Side-chain changes in a nanobody designed against primosomal replication protein N

The target was primosomal replication protein N from Actinobacillus.

Target sequence: MFSDFPQVIQQKLTVFSPFLEQEVIVKGNLFSQNQKKVSDFIQEITHTAQLLSQQTTEDYADFYATKLLRQFDALNHAVFMLEKADLSAREVFTTSFSFPKNIHALPPARRLNEYRKALRALNEKISWLLEKSYTATNDAEKNTWQLQIEETEYRKMKCQKAIEELEEKLSKI

Starting nanobody, numbered sequentially rather than by an antibody scheme: QVQLQESGGGLVQAGGSLRLSCAVSGITFSSAILYWYRQAPGKQRELVAIISILDFPIYADSAKGRFTISRDNTKNTVYLQMDNLKPEDTAVYYCNALEGDTKYWGQGTQVTVSS

The predicted pose of the binder on its target:
Amino acid sequence: MFSDFPQVIQQKLTVFSPFLEQEVIVKGNLFSQNQKKVSDFIQEITHTAQLLSQQTTEDYADFYATKLLRQFDALNHAVFMLEKADLSAREVFTTSFSFPKNIHALPPARRLNEYRKALRALNEKISWLLEKSYTATNDAEKNTWQLQIEETEYRKMKCQKAIEELEEKLSKI
Amino acid sequence: QVQLQESGGGLVQAGGSLRLSCAVSGITFSSAILYWYRQAPGKQRELVAIISILDFPIYADSAKGRFTISRDNTKNTVYLQMDNLKPEDTAVYYCNALEGDTKYWGQGTQVTVSS
Repeated sequence: MFSDFPQVIQQKLTVFSPFLEQEVIVKGNLFSQNQKKVSDFIQEITHTAQLLSQQTTEDYADFYATKLLRQFDALNHAVFMLEKADLSAREVFTTSFSFPKNIHALPPARRLNEYRKALRALNEKISWLLEKSYTATNDAEKNTWQLQIEETEYRKMKCQKAIEELEEKLSKI
Repeated sequence: QVQLQESGGGLVQAGGSLRLSCAVSGITFSSAILYWYRQAPGKQRELVAIISILDFPIYADSAKGRFTISRDNTKNTVYLQMDNLKPEDTAVYYCNALEGDTKYWGQGTQVTVSS
């Protein structure tokens, strides 16, 4: 009935080769576990394809063919979401500003100037991230940018606090 | 009401081609798995081809290399392109849709391949 399908599915499964060691979540009850490596999901799909190739009754062939298609589509969707999020994360904000490695070694006035430069760079990064979030084409991509916005806003708040403390300190002189 | 209407069957000479269509209404077509079955006189119904929600097809040994299943979600229609037809392909062909856990069957269309 479907005697050479284990070989056919192997060709289709090669699309997952770049992701074999990555963990993904596949919702539902199609697999033994919802979260594991892509390679482990592929092993289950391969097993389902072997079961399909061994069927001699139409009811069991129908069952395993349907299961195989659901399993493949579910894994493919999970990997597509991972790939989309990874491609979005590869877009990196760039700036000419480089934060000093040992800022506490600088005199307070010089240190304040570097924090002001950093604040400007953080504001530019937030604007860039907001644009990326606004133009996102799916929820996984948008969530990736939103997390970076939250992290960058926190760094901005810490930078602003450092500026306020240095301005106050320098005004006492 | 769910309706599956097959069309495109008929009489064809061996080596010829036919394209079957199945128009589906009353379900969310884009979320259904779609099947073609056939039943020849005196034989059990057999699965010919199946296509996933994401357009991944599986073919039975008897159909592999000669038949192509496809779907058009904008027309709510599943197709079976049958090439290089043989007298052994003579059967009533049925489309089937699985939405969730419910299967819906068409009435069938006759395909007759003369030698």

All structures and binding outcomes described here were predicted by computer, and none was measured.

Round 1. The predicted verdict on Tyr35Leu in the binder was that binding worsened. Tyr35, in CDR1, had formed a hydrogen bond with target Thr66, whereas leucine only grazed target Asp62. Leucine is shorter and has no hydroxyl, so the loss of that polar link was the likely cost. The starting design remained the incumbent, the design against which the next change was judged.

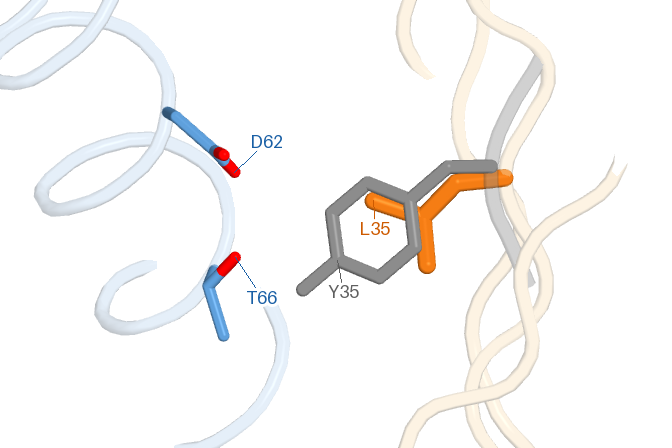
Tyr35Leu beside target Asp62 and Thr66, with the old side chain in gray, the new one in orange and target residues in blue. Dashes in these pictures mark polar contacts in a single prediction; the text goes by what most predictions agree on, which may be fewer bonds.

Round 2. With Tyr35His, Ile51Asn and Tyr59Val, the binder was expected to bind the target less avidly. His35 lay at the edge of contact with target Asp62 and Thr66 and did not reproduce the tyrosine's hydrogen bond. In CDR2, positions 51 and 59 merely brushed target Leu69 and Phe2, respectively, both before and after, while binder Ile58 lost its contact with target Leu68. No individual change could be blamed, although the result agreed with round 1 in suggesting that position 35 needed the reach of tyrosine. All three changes were discarded.

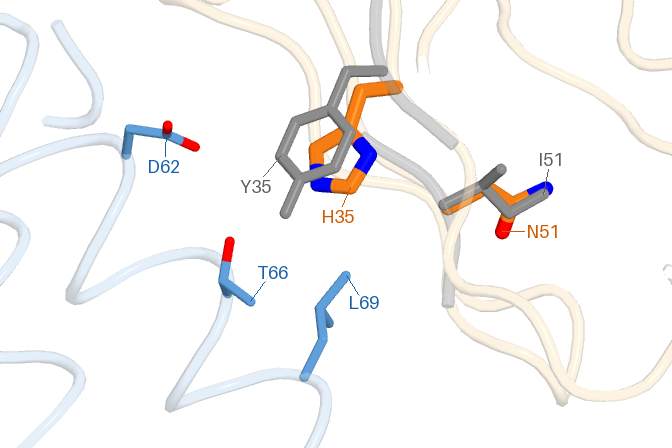
Tyr35His and Ile51Asn with target Asp62, Thr66 and Leu69.

Round 3. The finding for Ile50Asp was that predicted binding deteriorated sharply. Ile50, in CDR2, had rested against Ala65 and Leu69 on a target helix, and the variant could not be placed on the target reliably. Burying a carboxylate against these nonpolar residues would strip it of water without supplying a partner, which plausibly accounted for the loss. The incumbent kept Ile50.

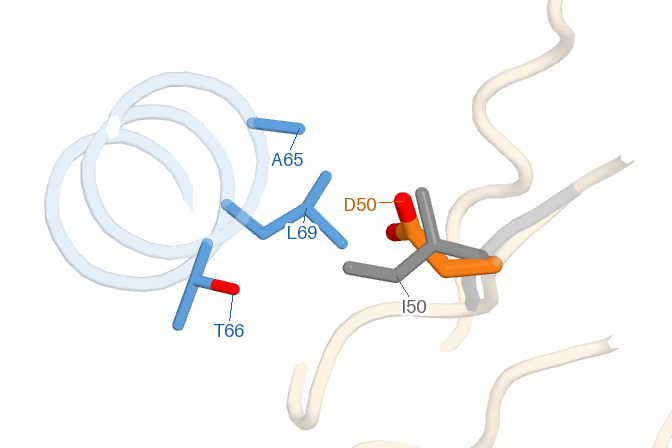
Ile50Asp, overlaid on the earlier design's pose, with target Ala65, Thr66 and Leu69.

Round 4. For Phe56Met in the binder, the computed verdict was improved binding. The CDR2 phenylalanine had contacted target Phe5, Ile9, Lys12, Leu69 and Phe72. Of these, methionine retained Lys12, Leu69 and Phe72, and nearby binder Ile58 gained contact with target Ala65. A narrower footprint did not by itself explain the gain, but the flexible, still hydrophobic side chain may have let the loop settle more comfortably against the helices. The Met56 variant became the incumbent.

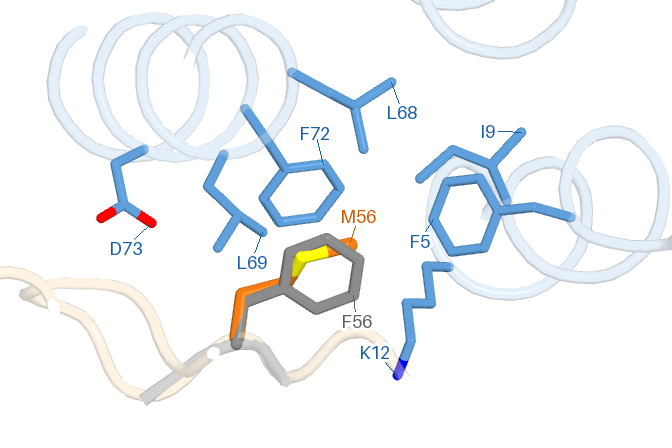
Phe56Met among target Phe5, Ile9, Lys12, Leu69 and Phe72.

Round 5. With Leu54Lys, the binder was predicted to bind far less avidly. Leu54, in CDR2, had both leaned on target Asp73 and hydrogen-bonded to it through the backbone. Lysine stayed in contact with that aspartate, but the backbone bond disappeared and no salt bridge replaced it. The placement of the main chain therefore seemed to matter more here than the nominal pairing of opposite charges. The change was dropped.

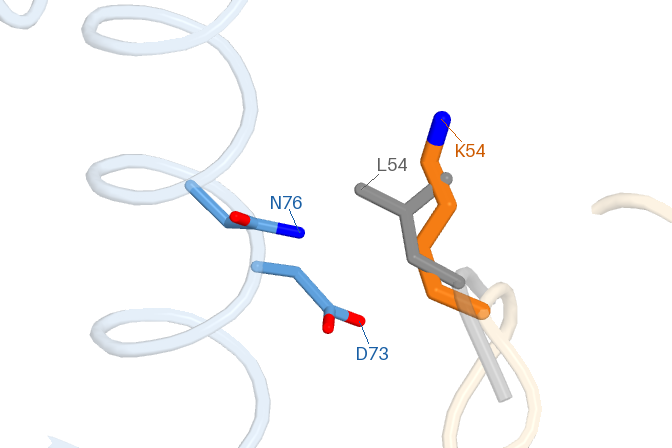
Leu54Lys beside target Asp73 and Asn76.

Round 6. The upshot of Leu54Tyr, Pro57Tyr and Ile58Trp, all in CDR2, was that modelled binding held about steady. Tyr54 preserved the backbone bond to target Asp73, reached target Asn76 and His77, and hydrogen-bonded to the histidine. Tyr57 met target Lys12, where proline had made no stable contact. Trp58 kept target Phe5 and Ala65 but exchanged Phe2 and Leu69 for target Leu52. Elsewhere, binder Tyr37 settled against target Asp62 and binder Asp101 formed a salt bridge with target Arg70. Against this, binder Leu47 and Ala60 parted from target Phe2, and binder Asp61 lost its main-chain bond to target Met1. Gains along the helices may thus have been offset by a looser hold on the target's N-terminus. The incumbent stood.

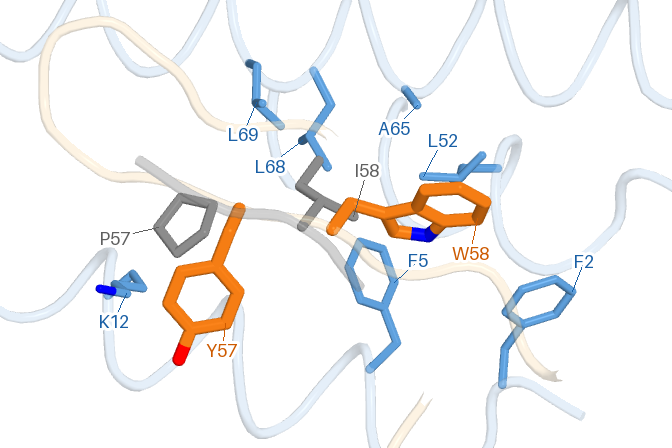
Ile58Trp and Pro57Tyr with target Phe2, Phe5, Lys12, Leu52, Ala65 and Leu69.

Round 7. The verdict on Lys103Arg in the binder was an improvement in predicted binding. Both versions of this CDR3 residue formed a salt bridge with target Asp62, and the only other difference was a lost contact between binder Ile33 and target Arg70. The contacts therefore left the gain unexplained, although the broad guanidinium group of arginine can engage a carboxylate with better geometry than the amine of lysine. Arg103 joined Met56 in the incumbent.

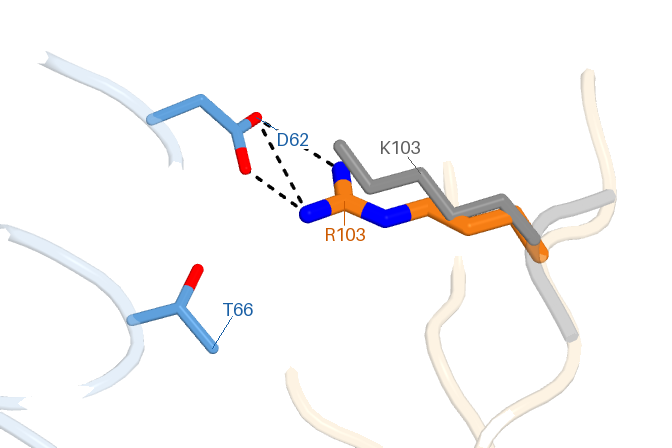
Lys103Arg beside target Asp62 and Thr66.

Round 8. With Ile50Thr, Ser52Tyr and Pro57Glu in CDR2, the binder was expected to hold the target much less avidly. No dependable model of the complex emerged. In the incumbent, Ile50 had covered target Ala65 and Leu69, Ser52 had sat against target Leu69 while hydrogen-bonding to target Asp73, and Pro57 had only skimmed target Lys12. A bulky ring in place of serine, or a more polar residue at position 50, could have disrupted this arrangement, but the effects could not be separated. None of the changes was kept.

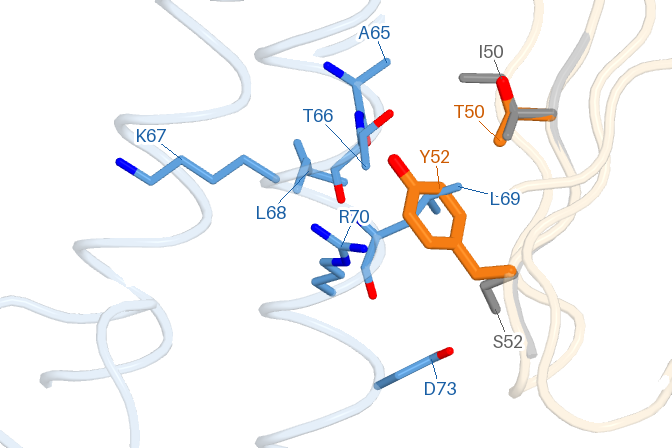
Ser52Tyr and Ile50Thr, overlaid on the earlier design's pose, near target Ala65, Leu69, Arg70 and Asp73.

Round 9. The result for Arg103Tyr was that computed binding deteriorated greatly. The salt bridge to target Asp62 vanished, and tyrosine made only glancing contact with target Thr66. Binder Met56 gained contacts with target Phe5 and Ile9, as did binder Lys64 with target Asp4, but these did not compensate. Since lysine and arginine had both paired with the aspartate, positive charge appeared to be the important property at position 103. Arginine was retained.

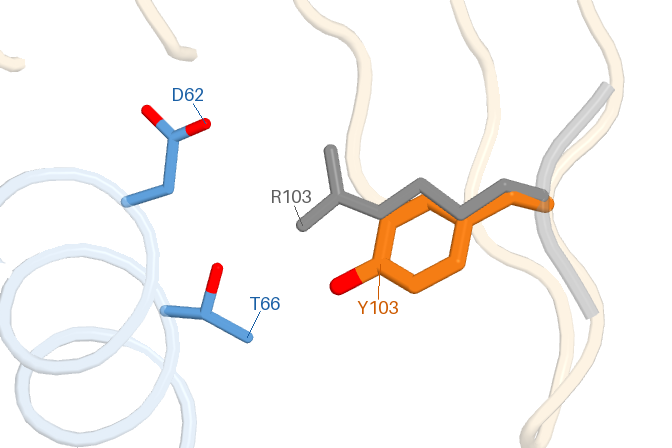
Arg103Tyr beside target Asp62 and Thr66.

Round 10. For Ser52Arg, Leu98His and Gly100Ser in the binder, the predicted verdict was much worse binding. The variant had no trustworthy bound position, so only the former contacts could be examined. Ser52 had fitted against target Leu69 and Asp73. In CDR3, Leu98 had lightly touched target Thr66 and Arg70, and the Gly100 backbone had hydrogen-bonded to that arginine. Crowding at position 52 was one possible cause and the loss of glycine's backbone freedom another, but neither was isolated. The incumbent was unchanged.

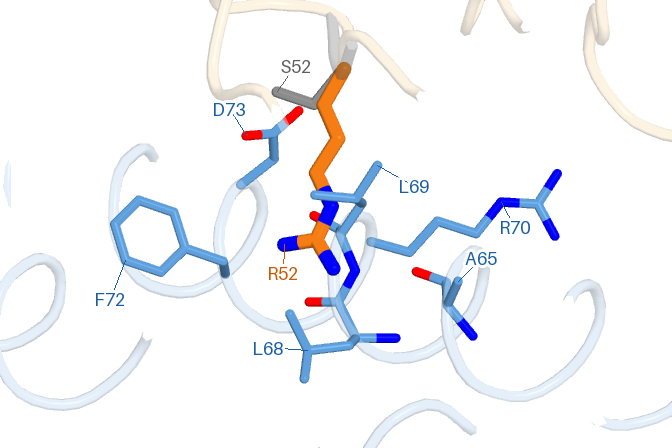
Ser52Arg, overlaid on the earlier design's pose, near target Leu69, Arg70, Phe72 and Asp73.

Round 11. With Ile50Val, the binder was predicted to bind much as before. Valine, smaller by one carbon, kept the contact with target Leu69 and gave up that with target Ala65. Set beside the aspartate of round 3, this suggested that nonpolar character mattered more at position 50 than exact size. With no clear gain, the incumbent kept isoleucine.

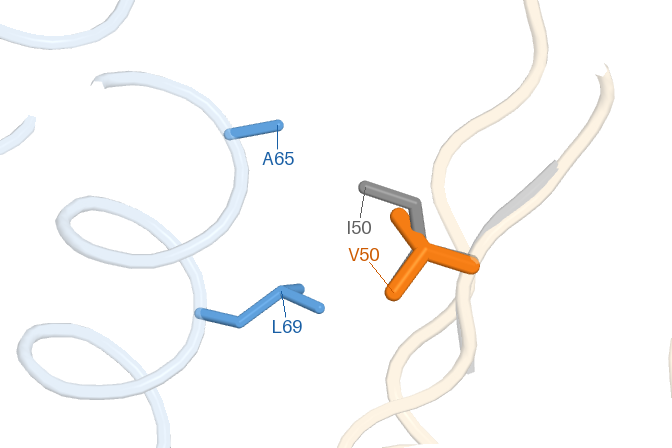
Ile50Val beside target Ala65 and Leu69.

Round 12. The finding for Ser52Asn was a steep deterioration in predicted binding. Asparagine still lay against target Leu69 and hydrogen-bonded to target Asp73, against which it now also pressed. However, the backbones of binder Ile53 and Leu54 lost their bonds to that aspartate, and Leu54 no longer rested on it. New contacts from binder Ile33 to target Leu69 and binder Ile53 to target Asp73, together with a salt bridge from binder Asp101 to target Arg70, did not repair the damage. The small serine probably allowed the loop's main chain to close around the carboxylate in a way that even a modestly larger residue prevented. Ser52 stayed.

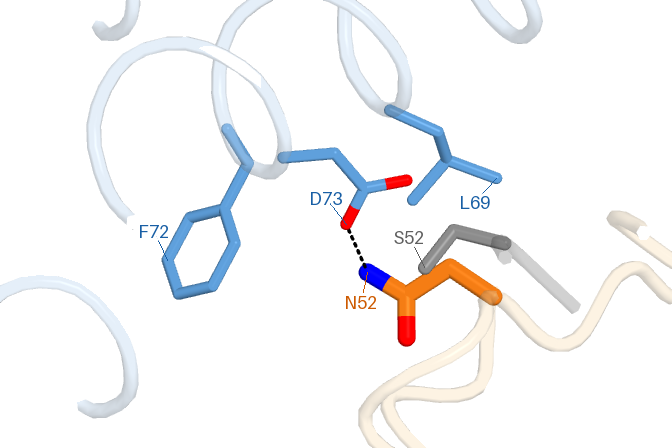
Ser52Asn with target Leu69, Phe72 and Asp73.

Round 13. The computed verdict on Ile53Pro, Leu54Met and Pro57Thr in the binder's CDR2 was that binding improved. Proline, which has no amide hydrogen, gave up the backbone bond from position 53 to target Asp73. Met54 kept its own backbone bond and contact with that residue, added a backbone bond to target Asn123, and lay against target Asn76 and Asn123. Thr57 only brushed target Phe5, Lys12 and Leu69. In addition, binder Asp55 formed a salt bridge with target Lys156, and binder Ile33 regained target Arg70. Extending the interface to further helical surface may have produced the gain, though the credit belonged to the set as a whole. All three changes entered the incumbent.

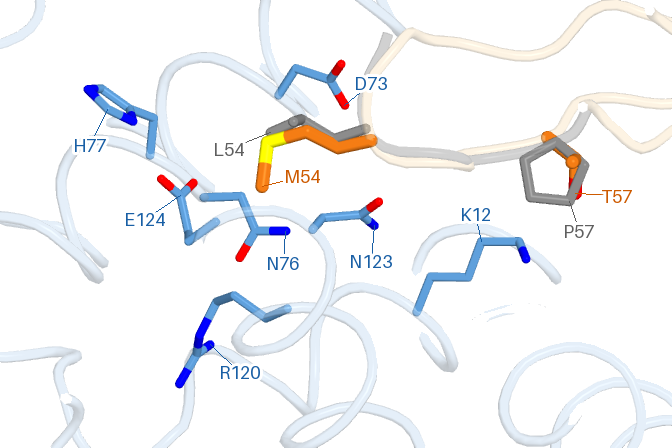
Leu54Met and Pro57Thr, with the old binder overlaid on the new pose, near target Lys12, Asp73, Asn76 and Asn123.

Round 14. With Ile58His, the binder was expected to bind far less avidly. The CDR2 isoleucine had occupied a hydrophobic patch formed by target Phe2, Phe5, Leu52, Ala65, Leu68 and Leu69, of which histidine retained only Phe2 and Leu52. Binder Met54 gained contact with target His77 but lost its backbone bond to target Asn123, and binder Asp55 separated from target Lys156. The polar ring probably suited this patch poorly and shifted the rest of the loop. The change was rejected.

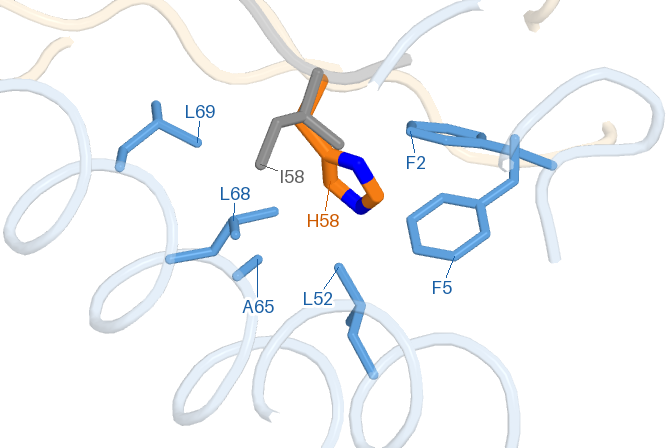
Ile58His among target Phe2, Phe5, Leu52, Ala65, Leu68 and Leu69.

Round 15. The upshot of Asp55Asn was that predicted binding held roughly steady. The CDR2 aspartate had formed a salt bridge with target Lys156, whereas the neutral asparagine made no lasting contact, and binder Met54 picked up target His77. Either the salt bridge contributed little, as is common for charge pairs exposed to water, or the new contact made up for it. The incumbent kept Asp55.

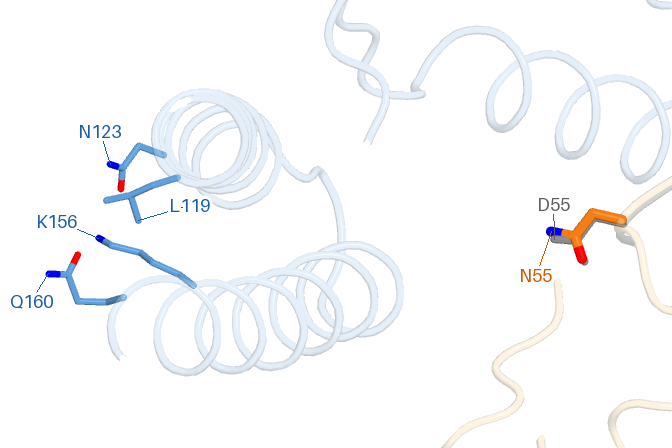
Asp55Asn near target Leu119, Asn123, Lys156 and Gln160.

The best design overall was the incumbent established in round 13, which carried Ile53Pro, Leu54Met, Phe56Met, Pro57Thr and Lys103Arg. It was predicted to bind far better than the starting nanobody, and its interface was modelled with confidence.

Final sequence: QVQLQESGGGLVQAGGSLRLSCAVSGITFSSAILYWYRQAPGKQRELVAIISPMDMTIYADSAKGRFTISRDNTKNTVYLQMDNLKPEDTAVYYCNALEGDTRYWGQGTQVTVSS

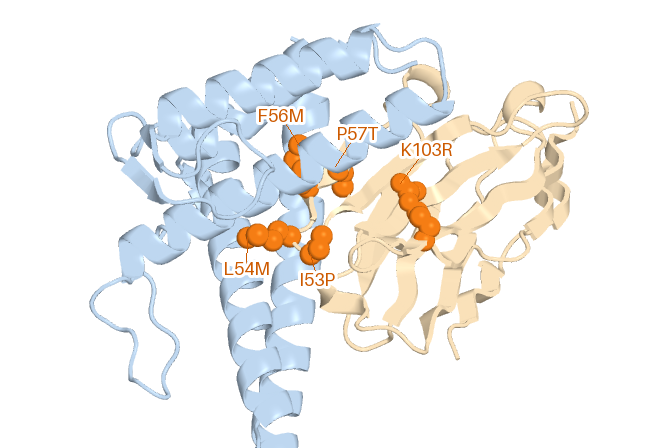
The whole final complex, with the target in pale blue, the binder in pale orange and the side chains that differ from the start as orange spheres.

Taken together, the predictions favored a binder that laid nonpolar CDR2 side chains over the target surface around Phe2, Phe5, Ala65, Leu69 and Phe72. In the binder, this meant isoleucine or valine at position 50, methionine in preference to phenylalanine at 56, and isoleucine at 58, where tryptophan was tolerated within a combined change. They also favored a small serine at binder position 52 and a backbone bond from position 54 to target Asp73, which leucine, tyrosine and methionine all preserved. Binder Pro53, Met54 and Thr57 were supported only as a group.

Outside CDR2, the predictions favored binder Tyr35 for its hydrogen bond to target Thr66, and a positive residue at binder position 103, preferably arginine, opposite target Asp62. Framework contacts with the target's N-terminus were present in the final model but were never tested directly, while the charge on binder Asp55 appeared dispensable. The binder changes to avoid, on this computed evidence, were a charged or polar group at 50 or 58, added bulk at 52, lysine at 54, a shorter side chain at 35 and loss of the positive charge at 103.